# Mutations in an antibody Fv against a phage tail tube protein

The target is a phage tail tube protein from Acetobacteraceae.

Target sequence: MAYQPGALAGTSYLTVGGLALPVVSGVGYGVSRSQKETLTGQDGVHGFSVKPIPGFIKAVVRDIAEISVAEFEAMEDVPVSLELANGKRISGNGMWCVGAIEVNSDEATIELRFEGPDVEET

Starting Fv, with heavy (HC) and light (LC) chains each numbered sequentially: VH: EVQLVESGGGLVKPGGSLKLSCAASGFTFSLNQMSWVRQSPEKRLEWVATIDNLGLEDYYPDSVKGRFTISRDNAKNTLYLQMSSLRSDDTAIYYCTRDDILKQAMDYWGQGTILTVSS VL: DIVVTQSPKFMSTSAGDRVSITCKARQDIRKHLNWYQQKPGQSPKLLIYRASKRNTGVPDRFTGSGSGTDFTLTISSVQSEDVADYFCQQNFQYPLTFGAGTKLELK

A model of the two together, with the target as the first chain:
């Protein structure tokens, strides 16, 4: 495996649609899952319903790209992955941006949050 | 203006090796995923490799996996394709492409460089 | 691998005609389908991305539609500069795959 210029050992990356962005802080994720809700009426418990809970991937990244907050927020149906410094990977297909917030304009950092139906650890 | 200029094609015997280059200009190279796509003499298009903007991940179809390696030098704005164990069915025009994250598509293509693998 | 199948392979038409080219994916790819145009002697150029969005500089007569497995490229009034090969391409999952192409000629 060849060393890649611009990649630093121990640095985490958030990849959105093939664009790798260095992570500064704020890493979080939740795998996609289902939540059961108990159905109850005056005559007792009726059963349950299944409610899909989207997974999510979030991080504060160094905004090295010329992509605006509005352009990030418009992203839907994109692959997103998060590679942690220890080599663990969190990924999802069909992800959509639920928030893009400039955290510090002087440091060029932006907080990104994506949600999707297929977030998993790999 | 965006320009992608491929070079390094030529005539090679089966089993040989060759390295293609693609010089990029007119855009920030280190912010773009890049790909190689080849076109056979029958005009069929085949994707052959993709590399992310920093070179952390690369991807290949089974037809070239283990024989081709995509790489990039962001300091030189250059994309590479190292090819080995070449076969006659690798004969094609090889195009360098810029992949746009917002479009999720290859929005610029170079003019191509010709590889011929023949005895 | 997700095979995408184009039809027709060849189309001969008159200037001003409306033509349609279809691309069928073997499985649901949502809207992850692109269309490329390759004029004689030139490299491919992006026409349509995400099934229906025109790339910069693409004339209004080119329209992409569809989702899931069935996609269509329509040229509402064919002009002489539209003589080209047209390719669909899925980018839903690796390996990325192209259709076999449709050659459009004028009579």
């Amino acid at each position: 495996m060849a060393y890649q210029p611009g990649a630093l050992a121990g640095t985490s990356y958030l990849t959105v649609g093939g664009l790798a962005l260095p992570v500064v802080s704020g890493v979080g994720y939740g795998v996609s899952r289902s939540q059961k809700e108990t159905l109850t009426g005056q005559d007792g418990v009726h059963g349950f319903s299944v409610k899909p809970i989207p997974g999510f991937i979030k991080a504060v990244v160094r905004d090295i790209a010329e992509i605006s907050v509005a352009e990030f927020e418009a992203m839907e149906d994109v692959p997103v992955s998060l590679e942690l410094a220890n080599g663990k990977r969190i990924s999802g297909n069909g992800m959509w941006c639920v928030g893009a917030i400039e955290v510090n304009s002087d440091e060029a950092t932006i907080e990104l949050r994506f949600e999707g139906p297929d977030v998993e650890e790999t | 203006e965006v320009q992608l200029v491929e070079s390094g094609g030529g005539l090679v015997k089966p089993g040989g090796s060759l390295k293609l280059s693609c010089a990029a200009s007119g855009f920030t190279f280190s912010l773009n995923q890049m790909s190689w796509v080849r076109q056979s003499p029958e005009k069929r298009l085949e994707w052959v490799a993709t590399i992310d903007n920093l070179g952390l991940e690369d991807y290949y179809p089974d037809s070239v996996k283990g024989r081709f390696t995509i790489s990039r030098d962001n300091a030189k704005n250059t994309l590479y394709l190292q090819m080995s164990s070449l076969r006659s069915d690798d004969t094609a025009i090889y195009y360098c492409t810029r992949d746009d994250i917002l479009k999720q598509a290859m929005d610029y293509w170079g003019q191509g460089t010709i590889l011929t693998v023949s005895s | 691998d997700i095979v995408v199948t184009q039809s027709p392979k060849f189309m001969s038409t008159s200037a001003g005609d409306r033509v349609s080219i279809t691309c069928k994916a073997r499985q649901d790819i949502r809207k992850h389908l692109n269309w490329y145009q390759q004029k004689p002697g030139q490299s491919p150029k992006l026409l349509i991305y995400r099934a229906s969005k025109r790339n910069t500089g693409v004339p209004d007569r080119f329209t992409g539609s569809g989702s899931g497995t069935d996609f269509t490229l329509t040229i509402s009034s064919v002009q002489s500069e539209d003589v080209a090969d047209y390719f669909c391409q899925q980018n839903f999952q690796y390996p990325l795959t192209f259709g076999a192409g449709t050659k459009l000629e004028l009579k």

All structures and binding effects are predictions from modelled interfaces, not measurements.

## Step 1: HC N53D and G55D

Both mutations lie in CDR-H2. HC Asn53 packs against target Leu19 and Ala20 and hydrogen-bonds to the Ala20 backbone, while HC Gly55 only grazes target Gln4. Per the model, the pair probably impairs recognition severely, and the starting design remains the current lead.

The variant has no reliable pose. Aspartate lacks asparagine's hydrogen-bond donor and brings charge to a nonpolar patch, but replacing the flexible glycine could also be responsible.

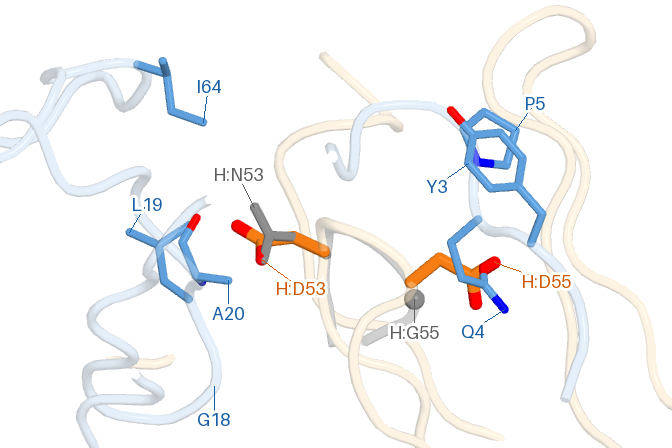
HC N53D and G55D, overlaid on the earlier pose near target Gln4, Leu19 and Ala20, with old side chains gray, new ones orange and target residues blue. Only one of the repeated predictions is pictured each time, with dashes for its possible hydrogen bonds; the text goes by what most predictions agree on, which may be fewer bonds.

## Step 2: HC L102H

HC Leu102, in CDR-H3, rests against the target's helical Glu71 and loop residue Met75. The mutation is expected to leave the complex about as strong as before, and it is not carried forward.

Histidine keeps both contacts, suggesting that this position tolerates some polarity. Elsewhere, HC Leu31 loses target Ala65 and HC Ile101 loses target Ile67, at no evident cost.

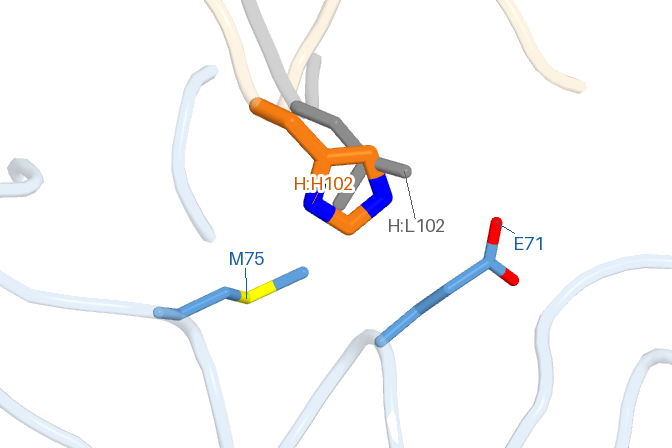
HC L102H beside target Glu71 and Met75.

## Step 3: HC Q33M

HC Gln33, in CDR-H1, packs against Gly18 in a target loop. Under Q33M, predicted affinity holds steady, so the current lead is unchanged.

Methionine covers the same glycine and gains no partner, while HC Ile101 loses contact with target Ile67. The glutamine amide appears dispensable, but a flexible nonpolar replacement offers no clear advantage.

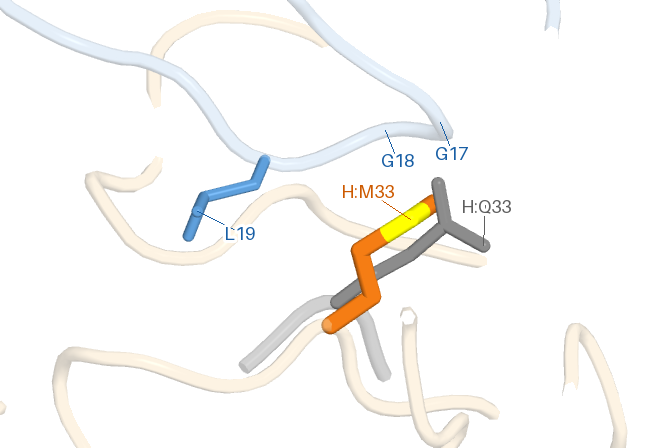
HC Q33M beside target Gly17, Gly18 and Leu19.

## Step 4: HC N53Q and LC R30N

HC Asn53 holds the target strand at Leu19 and Ala20. LC Arg30, in CDR-L1, packs against target Asp77 and forms a salt bridge with it. The double variant is predicted to perform far worse than the current lead and is dropped.

The model cannot place it with confidence. Glutamine's extra methylene may push the amide out of register with the Ala20 backbone, and asparagine cannot form the LC salt bridge. The two effects cannot be separated.

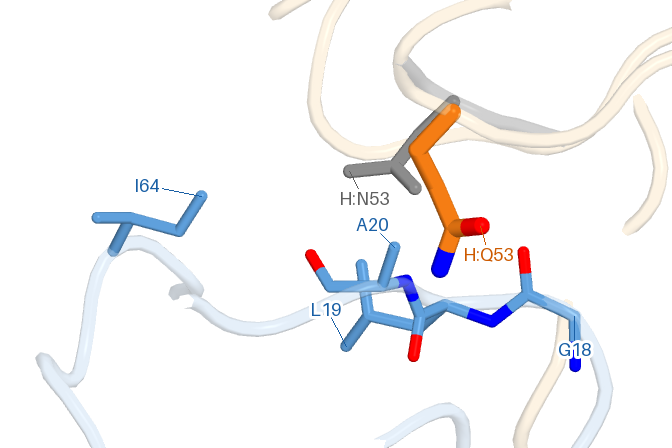
HC N53Q, overlaid on the earlier pose near target Leu19, Ala20 and Ile64.

## Step 5: HC N53H and L54A

Next to HC Asn53 and its backbone hydrogen bond, HC Leu54 lies against target strand residues Tyr13 and Ala20. According to the model, these mutations probably disrupt recognition badly, and neither is kept.

No dependable pose emerges. A histidine ring may fit poorly where the small amide sat, while alanine removes most of the neighboring hydrophobic surface.

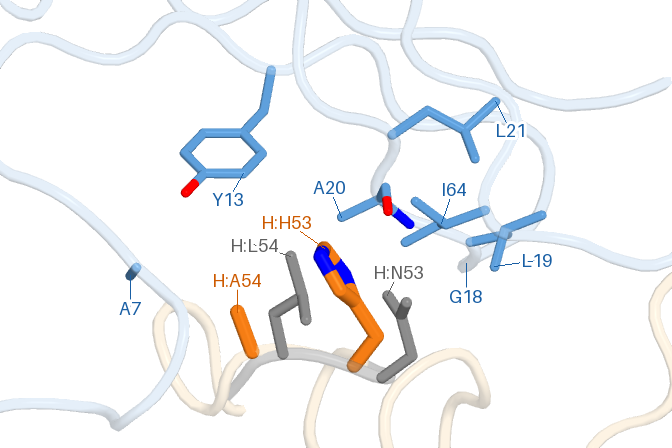
HC N53H and L54A, overlaid on the earlier pose near target Tyr13, Leu19 and Ala20.

## Step 6: HC Q104S

HC Gln104, in CDR-H3, hydrogen-bonds to the backbone of target Gly17. Its replacement is expected to weaken the complex, so glutamine stays.

The variant's pose is uncertain. Serine can also form hydrogen bonds, but it is probably too short to reach this backbone. Because the mutation comes alone, the predicted loss can be assigned to this position.

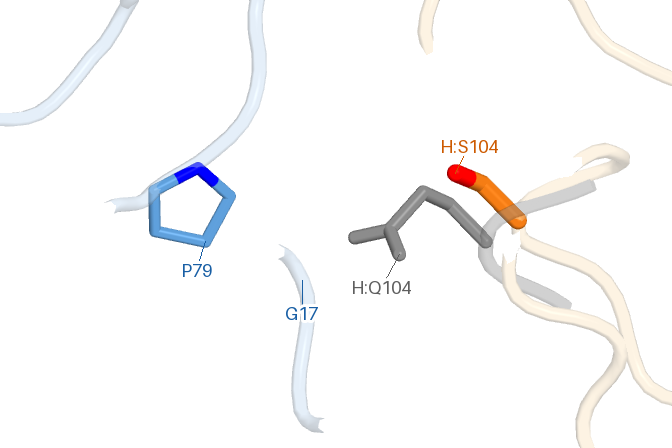
HC Q104S near target Gly17 and Pro79.

## Step 7: HC L31S

HC Leu31, in CDR-H1, packs against Ile64 and Ala65 in a target loop. Under L31S, computed affinity goes up, and the variant becomes the current lead.

Serine keeps the Ala65 contact and gives up packing on Ile64, so added packing does not explain the gain. A small polar side chain may sit more comfortably against this loop.

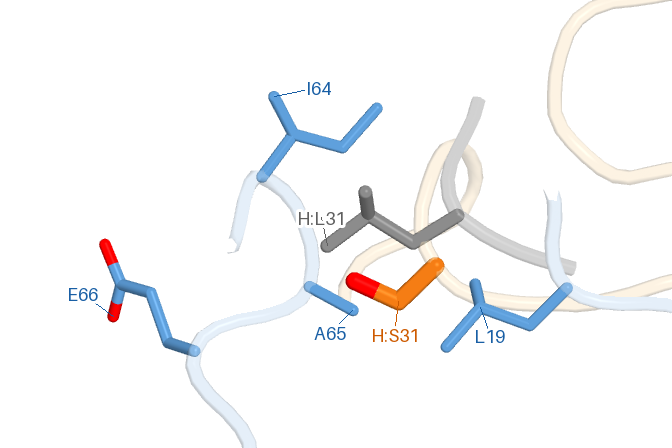
HC L31S beside target Ile64, Ala65 and Glu66.

## Step 8: HC S31H and N53F

HC Ser31 touches target Ala65, and HC Asn53 binds along target Leu19 and Ala20. In the model, this variant performs much worse than the current lead, which is retained.

No credible pose is found. Both mutations put rings in place of small side chains, and phenylalanine cannot hydrogen-bond through its side chain. Crowding is plausible at either site.

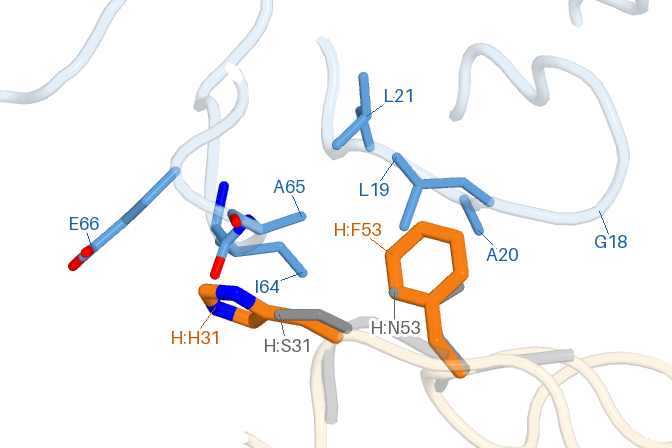
HC N53F and S31H, overlaid on the earlier pose near target Leu19, Ala20, Ile64 and Ala65.

## Step 9: HC L102I and LC R30E

HC Leu102 contacts target Glu71 and Met75, while LC Arg30 pairs with target Asp77. Per the model, the combination probably impairs recognition, and it is set aside.

Isoleucine preserves both of leucine's contacts, but LC Glu30 replaces the salt bridge with a negative charge close to Asp77. Repulsion is the likelier cause, although neither mutation is tested alone.

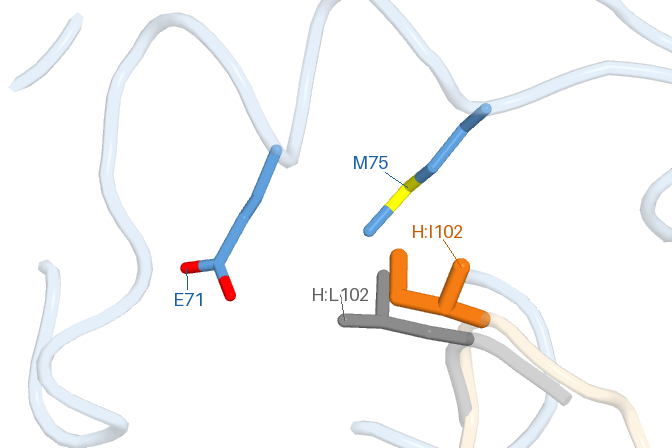
HC L102I beside target Glu71 and Met75.

## Step 10: HC S31D

HC Ser31 sits against target Ala65, next to the acidic Glu66. Aspartate here is expected to weaken the complex, so serine is kept.

HC Asp31 retains the Ala65 contact and adds a hydrogen bond to the Glu66 backbone, but it also brings two negative charges together. That repulsion probably outweighs the new bond.

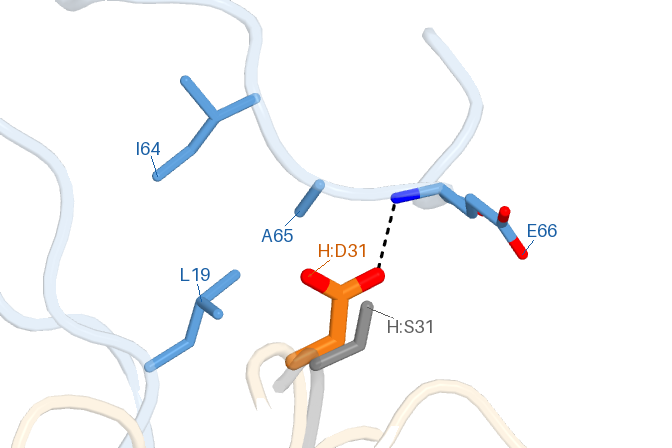
HC S31D beside target Ala65 and Glu66.

## Step 11: HC E57L and L102F

HC Glu57, in CDR-H2, forms a salt bridge with target Arg89 while lying near the like-charged target Glu83. HC Leu102 packs against target Glu71 and Met75. With both mutations, predicted affinity goes down, and the current lead stands.

HC Leu57 merely brushes Arg89, and HC Phe102 makes only marginal contact with Glu71. Relief of the Glu83 repulsion apparently does not offset the lost salt bridge and packing, though their shares are unknown.

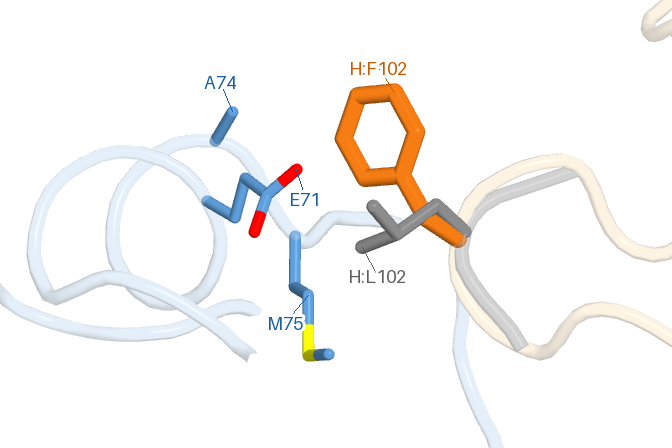
HC L102F near target Glu71, Ala74 and Met75.

## Step 12: HC T28I and I101V

HC Thr28, in CDR-H1, has no consistent target contact. HC Ile101, in CDR-H3, packs against target Val16, Gly17, Leu19 and Met75. The variant is predicted to outperform the current lead and replaces it, carrying both mutations forward.

HC Ile28 lightly touches target Glu66, and HC Val101 keeps only Gly17 and Leu19. LC Arg30 gains packing on target Asp77, while HC Leu102 loses Met75. These contacts do not readily explain the gain, and neither mutation can be credited alone.

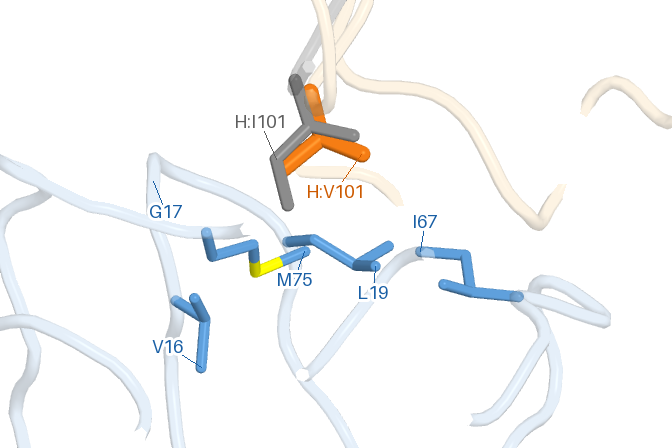
HC I101V among target Val16, Gly17, Leu19 and Met75.

## Step 13: HC Q33L

HC Gln33 still packs against target Gly18. Per the model, leucine probably enhances recognition, and this variant becomes the current lead.

HC Leu33 contacts both Gly18 and the hydrophobic Leu19. Methionine did not add that contact in step 3, so leucine's branched shape may matter more than hydrophobicity alone, although the two were tested in different backgrounds.

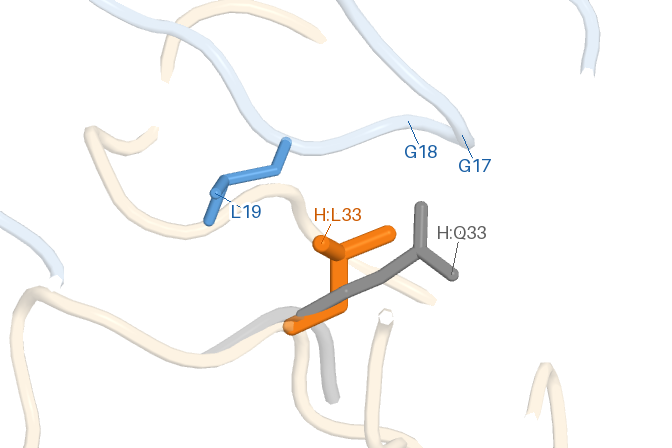
HC Q33L beside target Gly18 and Leu19.

## Step 14: HC S31A and L56Y

In the current lead, HC Ser31 touches target Ala65 and also hydrogen-bonds to the Ile64 backbone. HC Leu56, in CDR-H2, packs against target Ala7 and Tyr13. The pair is expected to leave the strength of the complex essentially unchanged and is not adopted.

HC Ala31 keeps Ala65 but loses the hydrogen bond, and HC Tyr56 keeps Tyr13 while trading Ala7 for Ala20. HC Leu54 loses Tyr13 and gains target Pro22, and HC Glu57 gains a hydrogen bond to Tyr13. Gains and losses may roughly cancel.

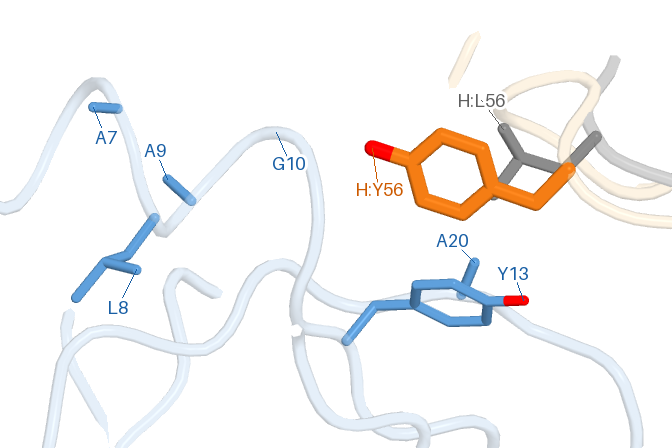
HC L56Y near target Ala7, Tyr13 and Ala20.

## Step 15: LC R30T and H32Y

Both CDR-L1 residues pack against target Asp77. LC Arg30 supplies the salt bridge, and LC His32 hydrogen-bonds to both its side chain and backbone. Under these mutations, modelled affinity falls, and neither is kept.

LC Thr30 hydrogen-bonds to Asp77, while LC Tyr32 retains only the backbone bond. LC Arg50 loses its bond to the target Glu76 backbone, though HC Leu102 gains contact with target Ile67. The looser hold on this acidic loop probably accounts for the decline.

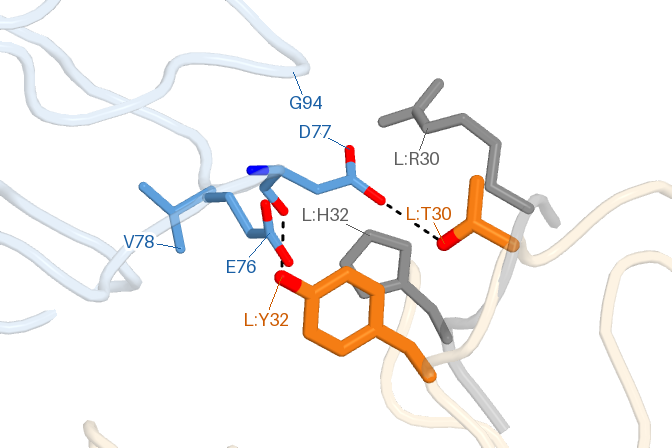
LC H32Y and R30T near target Glu76, Asp77 and Val78.

## Final design

The best design is the step 13 variant, carrying HC T28I, L31S, Q33L and I101V. It is predicted to bind far better than the starting Fv, with a confidently modelled interface.

Final sequence: VH: EVQLVESGGGLVKPGGSLKLSCAASGFIFSSNLMSWVRQSPEKRLEWVATIDNLGLEDYYPDSVKGRFTISRDNAKNTLYLQMSSLRSDDTAIYYCTRDDVLKQAMDYWGQGTILTVSS VL: DIVVTQSPKFMSTSAGDRVSITCKARQDIRKHLNWYQQKPGQSPKLLIYRASKRNTGVPDRFTGSGSGTDFTLTISSVQSEDVADYFCQQNFQYPLTFGAGTKLELK

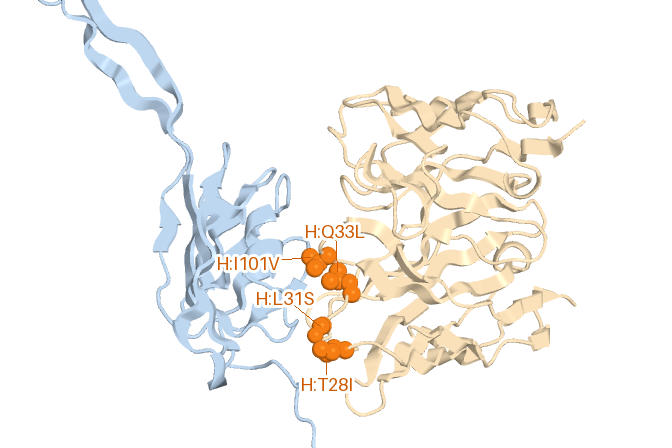
The final complex, with the target pale blue, the binder pale orange and side chains that differ from the start as orange spheres.

## What the target wants from a binder

Along target Gly17 to Ala20, the predictions favor backbone hydrogen bonds surrounded by aliphatic packing. HC Gln104 and Asn53 supply the bonds, and HC Leu33 and Val101 cover Leu19. Shortening Gln104 is unfavorable, and every Asn53 replacement fares far worse, though always alongside a second mutation. HC Leu54 and Leu56 provide hydrophobic cover for target Tyr13, while HC 102, facing Glu71, accepts leucine or histidine.

At target Ile64 to Glu66, the predictions favor a small, uncharged HC 31, with serine preferred to leucine or aspartate. At target Glu76 and Asp77, they favor keeping the positive charges and hydrogen-bond donors of LC Arg30, His32 and Arg50. They argue against acidic side chains near Glu66 or Asp77, and against combinations that give up a salt bridge or crowd the strand at Leu19 and Ala20.